Client: The target is an exonuclease domain-containing protein from Gammaproteobacteria. The site mixes oily helix surfaces, rich in aromatic rings, with a strand offering polar groups. How can an antibody cover the first while satisfying the second?

Target: MRKHPCPAIIDIEASGFGAHSYPIEIGAVNARGDRYCALIQPQPDWTHWSEQAQRIHGIARELALNSGKPARQVCAELNQFLGAITCYSDAWTHDSPWLTRLFFAGRTNPSFHLSPIELIASEDQLLCWDETKQRLQQQLAIRRHRASGDAYLIQQTYLATRQLANCPTKVAERRAAGKGL

Starting antibody Fv: VH: EVQLLESGGGLVQPGGSLRLSCAASGFTFSTREMSWVRQAPGKGLEWVSSIDLSSGSTYYADSVKGRFTISRDNSKNTLYLQMNSLRAEDTAVYYCARGLSPLVPSPKGMDVWGQGTTVTVSS VL: QAVLTQPASLSASPGASASLTCTLRSGLILHFLPVYWYQQKPGSPPQYLLRYLTEADKQQGSGVPSRFSGSKDASANAGILLISGLQSEDEADYYCMINDFDDLVFGGGTKLTVL

Co-folded model of the target and the binder:
Amino acid sequence: MRKHPCPAIIDIEASGFGAHSYPIEIGAVNARGDRYCALIQPQPDWTHWSEQAQRIHGIARELALNSGKPARQVCAELNQFLGAITCYSDAWTHDSPWLTRLFFAGRTNPSFHLSPIELIASEDQLLCWDETKQRLQQQLAIRRHRASGDAYLIQQTYLATRQLANCPTKVAERRAAGKGL
Amino acid sequence: EVQLLESGGGLVQPGGSLRLSCAASGFTFSTREMSWVRQAPGKGLEWVSSIDLSSGSTYYADSVKGRFTISRDNSKNTLYLQMNSLRAEDTAVYYCARGLSPLVPSPKGMDVWGQGTTVTVSS
Amino acid sequence: QAVLTQPASLSASPGASASLTCTLRSGLILHFLPVYWYQQKPGSPPQYLLRYLTEADKQQGSGVPSRFSGSKDASANAGILLISGLQSEDEADYYCMINDFDDLVFGGGTKLTVL
């Protein structure tokens, strides 16, 4: 049974990309628009660090080490905040493995699931997704690359693109521009 | 009809090089991620390399990093694998595989496979 | 890094069901990861069967009969391919796969014999 026109969203900032990377900040927004954000204390064996990623998200490794919450606490808080629902991500290929690492480190059973936003977004929404997200980031003055703000931005992008998908002229223009063979 | 046709396999000595090609037809090549997967005689499947449709981002299994280079020519609907410094353990059938549609959630799978081309590395 | 373990072989009778397991061992939980399944018959390339993340987020490959289905066993940290109503043509090697970020990892494969 479909329950929510407003999706819950997760977004994650990490030490970098790749198989050795790990989550350092997690943000979530639920269907009511409430926000959760937590900085995650790296495990002792989480030693990967990209200075390039740090320049983007602005989080120093020492800050996560000194001020981050233990993984088990973050997992418990996420379970309580989200409950037993499916959440969505627009960078699922990376967010899903980062959640996997978080919950394994926290030795906690997840109460929720994570699916790609593409599961619930129509083709017409996806065609205008990036442009809409960029416009909304500017309109809402959302701070770049902080997880809870980015999660909110993704939620708003879903809602706005759903409205735009009901505009046949805009959809036709985007399909023509993106058409391959 | 969607088709993938690999070529360029053969017998080569250790330390040698080969370039594999995969000719694609029946779909819009430029909109799909592409992968190479190999299978040694009597063994299982081993992912080798993938290439994204955008920006040309490339990914490699640790066993081939620094020796193999994946590339694509979207104007020729062709995927390539340049294999250098070949070793006996590189002996396998090499399959070209097409990634799932970008409109399918979780697009990391592979839905169409070629017939494969055999690479034998032997002295 | 990630290691998927599959039993080397499995036998089942025509008309019965076979349950093929794919266990993730390398300190990761499978809960958030899709499991991809492939079938390979002797002398042929692999064929995509299906992908399973959740009951709400799954996909059947084109032309793949509905008697093939995916699931997960959370307590075993395993993906499961269920083949019901086994037919002689289901005799094949079966591989699972996951993504570890952009890297793809196959299991070792299970040889299914239908007798």

Consultant: That takes nonpolar side chains of the right shape, plus partners for any polar groups they bury. All the structures and outcomes here are computed predictions, untested by experiment. Numbering runs sequentially along each chain, without an antibody scheme.

Client: What does light H31Q do in CDR-L1?

Consultant: This mutant is expected to be a much weaker binder. The histidine lies against target P110 and H113, hydrogen bonding to H113 and the F112 backbone. Glutamine can also form hydrogen bonds, but the mutant has no reliable modelled placement, so the cause is unclear. The start remains our working design.

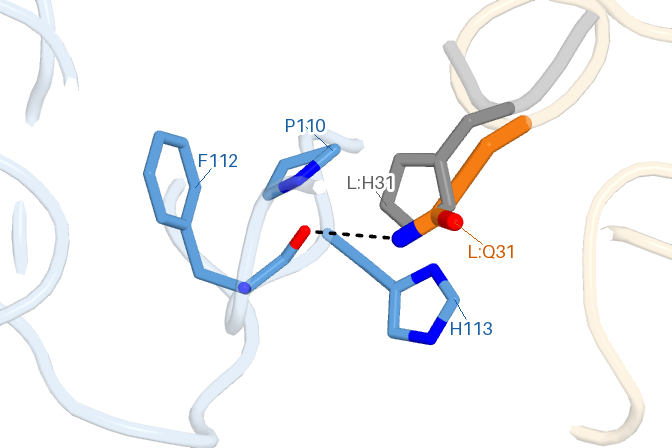
Light H31Q near target P110, F112 and H113, with the old side chain gray, the new one orange and the target blue. These views use one predicted model apiece and draw its polar contacts as dashes; the text goes by what most predictions agree on, which may be fewer bonds.

Client: And heavy P105E, in CDR-H3?

Consultant: A far weaker binder is expected. The proline rests on target P116 and L119, while the glutamate mutant cannot be placed with confidence. Putting a charge against those nonpolar residues is probably costly, as may be losing proline's rigidity.

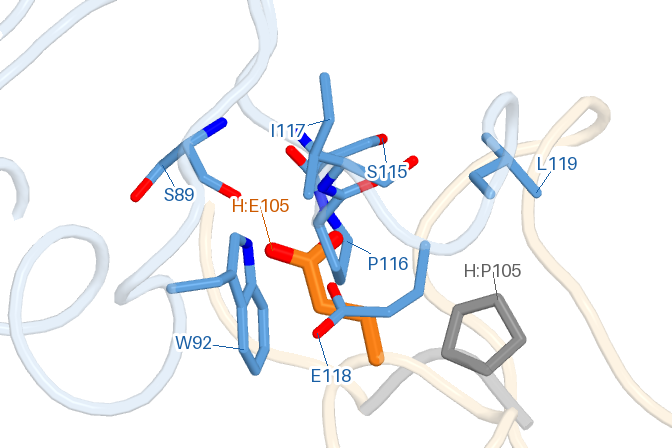
Heavy P105E overlaid on the earlier pose, near target W92, P116, E118 and L119.

Client: What about light P34I, in CDR-L1?

Consultant: It is expected to be a stronger binder and becomes the working design. Proline touches target W92; isoleucine keeps that contact and also reaches P116. The branched hydrocarbon seems to fill this nonpolar patch better, even though heavy P105 loses touch with target L119.

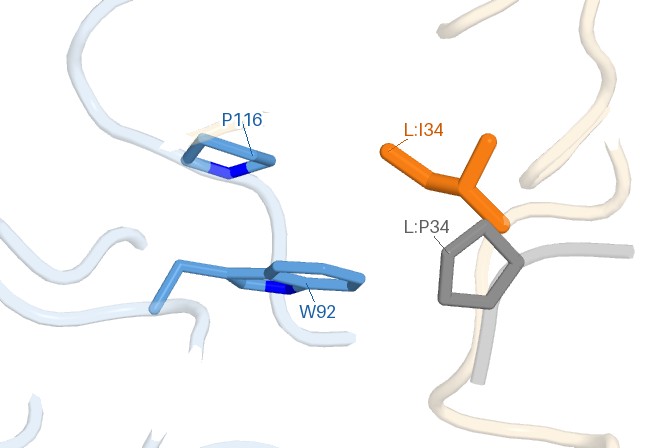
Light P34I beside target W92 and P116.

Client: Suppose heavy S106D in CDR-H3 comes with light N99I in CDR-L3.

Consultant: That pair is expected to make a much weaker binder. In the working design, the serine sits against target T93 and the asparagine grazes W92 and T93. The mutant's binding geometry is uncertain. Aspartate may be poorly suited to partial burial, but either replacement could be responsible.

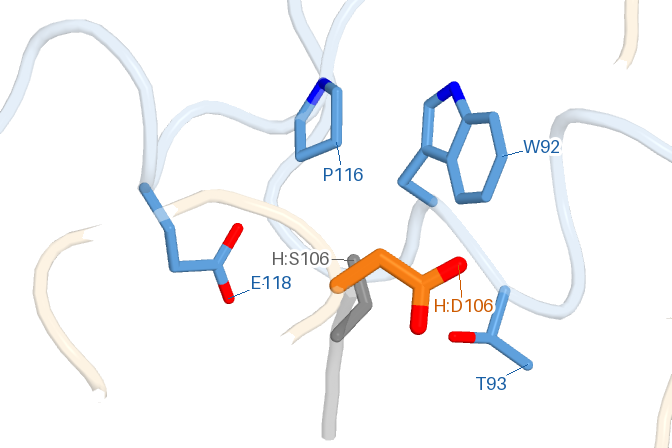
Heavy S106D overlaid on the earlier pose, near target W92, T93, P116 and E118.

Client: How about light G27V in CDR-L1 with light N99Y?

Consultant: Expect a far weaker binder. The glycine only brushes target F104, as the asparagine does W92 and T93, and no dependable complex emerges for the mutant. Both replacements add bulk, so crowding or a distorted loop is plausible, though their effects cannot be separated.

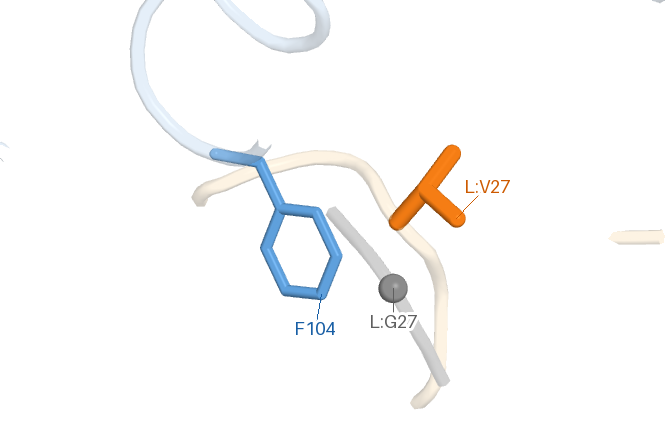
Light G27V overlaid on the earlier pose, beside target F104.

Client: What happens with heavy T31R in CDR-H1 and light F101S in CDR-L3?

Consultant: The mutant is expected to be a much weaker binder. The threonine has no lasting contact, whereas the phenylalanine nestles among target G18, A19, H94, P97 and W98. Serine could hardly fill that space, making it the likelier cause, but the new contacts are unresolved and arginine may contribute.

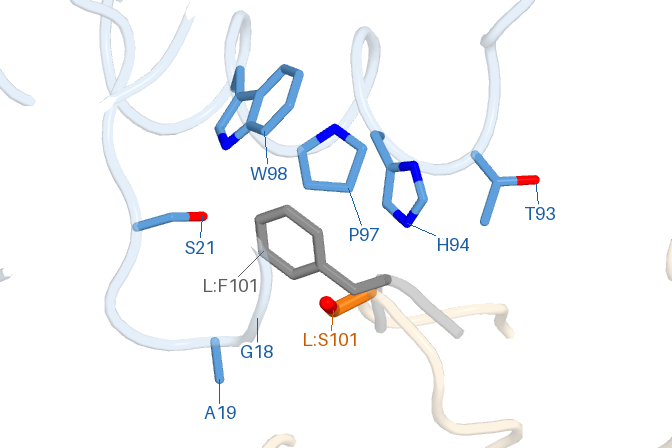
Light F101S overlaid on the earlier pose, near target G18, A19, H94, P97 and W98.

Client: And light F101H alone?

Consultant: Here too a far weaker binder is expected, with no trustworthy placement. Histidine keeps a flat ring but is smaller and more polar. This suggests that the patch around target P97 and W98 needs phenylalanine's larger, oilier surface.

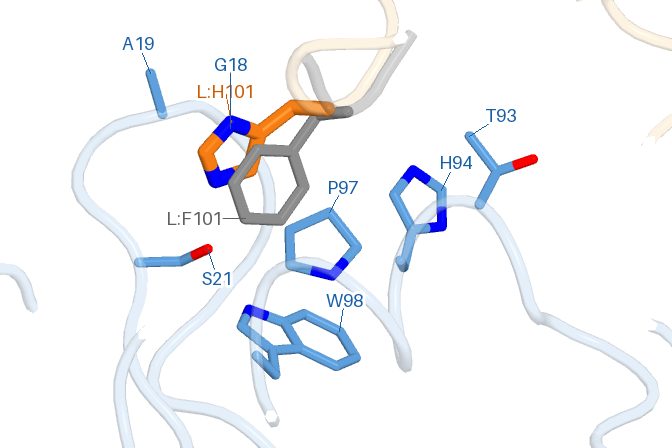
Light F101H overlaid on the earlier pose, near target A19, H94, P97 and W98.

Client: What of light H31Q together with light F101Q?

Consultant: This is expected to be a much weaker binder. Two rings, one by target H113 and one by W98, give way to flexible amides whose contacts cannot be assigned reliably. Light H31Q is already damaging in the starting design, so this says little about light F101Q itself.

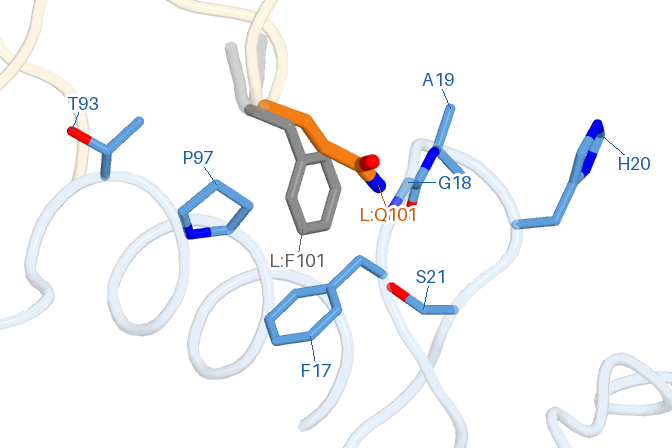
Light F101Q near target G18, A19, T93 and P97.

Client: How does light D100F fare in CDR-L3?

Consultant: It is expected to be a stronger binder, and the working design takes it on. Aspartate makes no consistent contact, while phenylalanine lies against target P97. Aromatic faces pair well with proline rings, so the gain probably comes from burying more nonpolar surface.

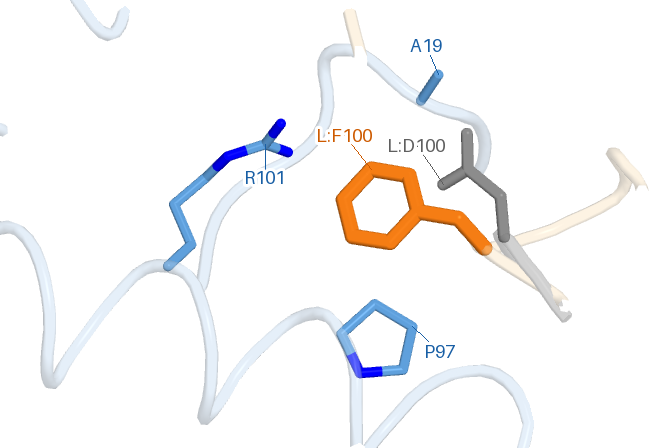
Light D100F near target A19, P97 and R101.

Client: What about heavy S101G in CDR-H3 with light L53N in CDR-L2?

Consultant: A stronger binder is expected, and both replacements are kept. The leucine leans on target W92 and S115; asparagine instead hydrogen bonds to the backbone of target L114, a sensible use of an amide beside a strand. Heavy position 101 has no persistent contact before or after, but glycine could alter the loop, so the credit belongs to the pair.

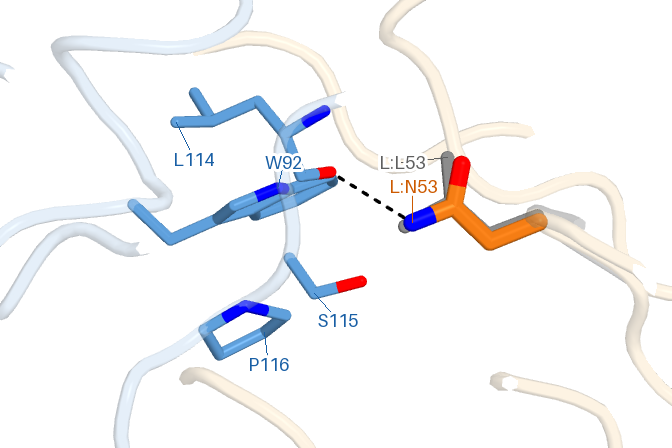
Light L53N near target W92, L114, S115 and P116.

Client: And light D57H, also in CDR-L2?

Consultant: That mutant is expected to be a far weaker binder. Aspartate hydrogen bonds to target S115 and touches L119. Histidine meets P116 and L119 but loses the bond, and its packing apparently fails to compensate here.

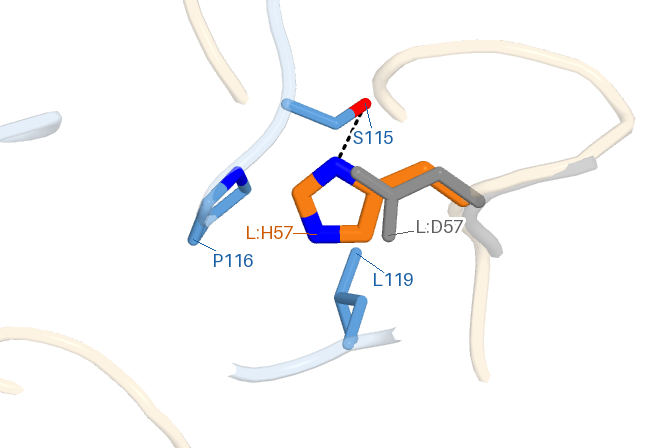
Light D57H beside target S115, P116 and L119.

Client: What does heavy M110L do in CDR-H3?

Consultant: Predicted binding is about the same. Neither methionine nor leucine steadily engages the target, and both are similarly sized nonpolar residues. The working design keeps methionine.

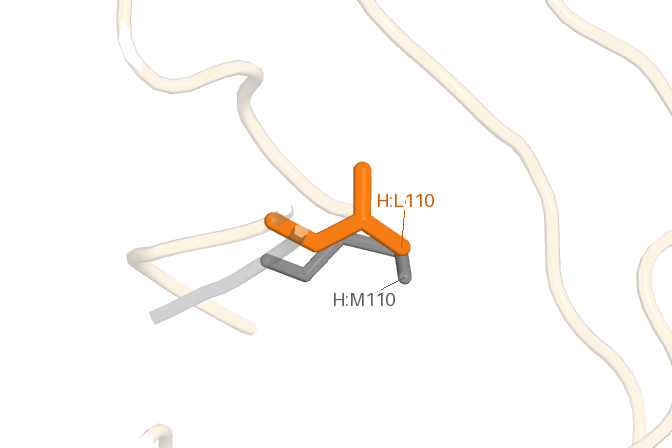
Heavy M110L, with no target residue close enough to draw.

Client: Suppose light D57H is paired with heavy P107L in CDR-H3.

Consultant: The pair is expected to make a comparable binder and is not adopted. Histidine trades aspartate's bond to target S115 for one to Y88, and touches Y88, S115 and L119. Leucine skims target L119, where proline has no stable contact. Heavy L103, P105 and S106 also gain contacts with target L126, E118 and W92, respectively. Heavy P107L thus appears to offset light D57H, perhaps by resettling the interface.

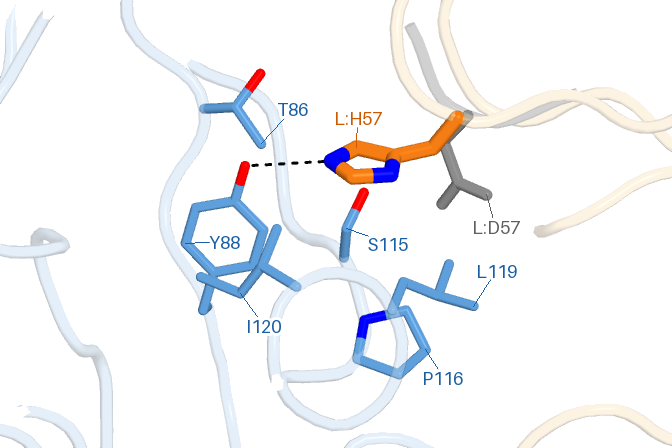
Light D57H near target Y88, S115, P116 and L119.

Client: And light D57H with heavy D52S, in CDR-H2?

Consultant: This is expected to be a weaker binder than the working design. Histidine retains only the contact with target L119, with nothing replacing the bond to S115. Heavy position 52 has no regular contact as either residue, so it seems to offer no direct substitute.

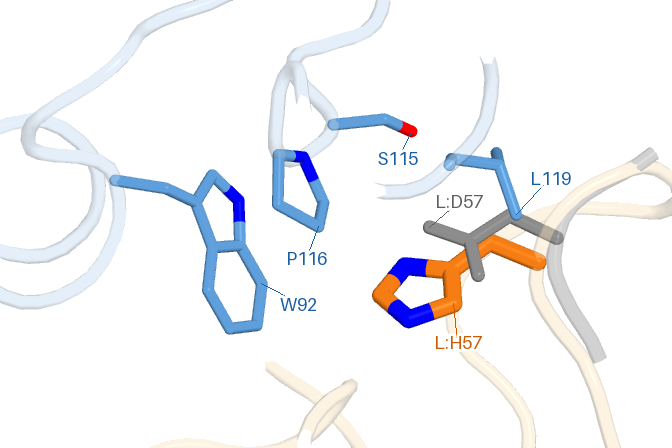
Light D57H near target W92, S115, P116 and L119.

Client: What about heavy P107L with light H31Q?

Consultant: Expected binding is roughly unchanged, so the working design stands. Glutamine preserves histidine's contact with target P110 and its bonds to H113 and the F112 backbone, adding one to the P110 backbone. Leucine, unlike proline, settles against target L119, while heavy S106 gains contacts with target W92 and P116 and bonds through its backbone to E118. Glutamine is therefore tolerated here, perhaps thanks to heavy P107L, though the replacements already adopted could also matter.

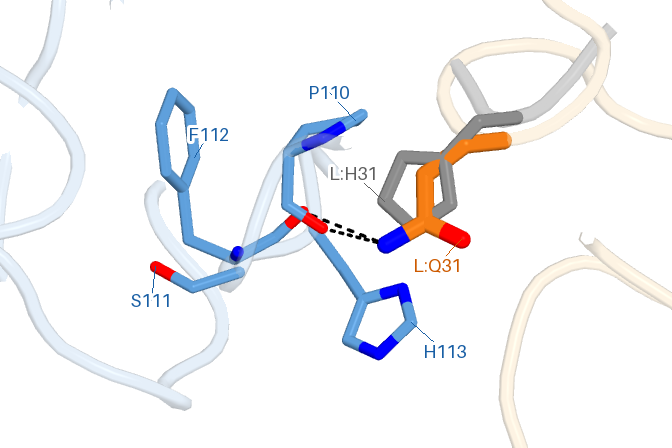
Light H31Q near target P110, S111, F112 and H113.

Client: Which design comes out best overall?

Consultant: The one carrying light P34I, L53N and D100F with heavy S101G. It is expected to be a much stronger binder than the start, and its interface is modelled with confidence.

Final design: VH: EVQLLESGGGLVQPGGSLRLSCAASGFTFSTREMSWVRQAPGKGLEWVSSIDLSSGSTYYADSVKGRFTISRDNSKNTLYLQMNSLRAEDTAVYYCARGLGPLVPSPKGMDVWGQGTTVTVSS VL: QAVLTQPASLSASPGASASLTCTLRSGLILHFLIVYWYQQKPGSPPQYLLRYNTEADKQQGSGVPSRFSGSKDASANAGILLISGLQSEDEADYYCMINFFDDLVFGGGTKLTVL

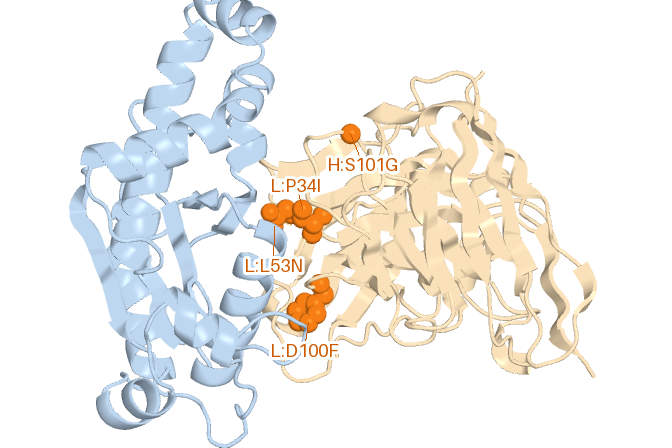
The final complex, with the target pale blue, the binder pale orange and side chains that differ from the start as orange spheres.

Client: So what does this target want from a binder?

Consultant: The predictions favor nonpolar cover for the helices, mostly from the light chain. That means aromatic rings at light F100 and F101 around target P97, and a branched hydrocarbon at light I34 against target W92. Light L28, I29 and F32, never varied here, cover the region around target T100, F103 and P110, while heavy P105 supplies a compact ring against target W92 and P116.

Along the strand, they favor hydrogen bonding partners: light H31 for target H113 and the F112 backbone, light N53 for the target L114 backbone, and light D57 for target S115.

They disfavor a smaller polar residue at light 101, glutamate at heavy 105, and the pairs that put bulkier residues at light 99. Light H31Q and D57H are best avoided alone, since each breaks even only in a mutant that also carries heavy P107L.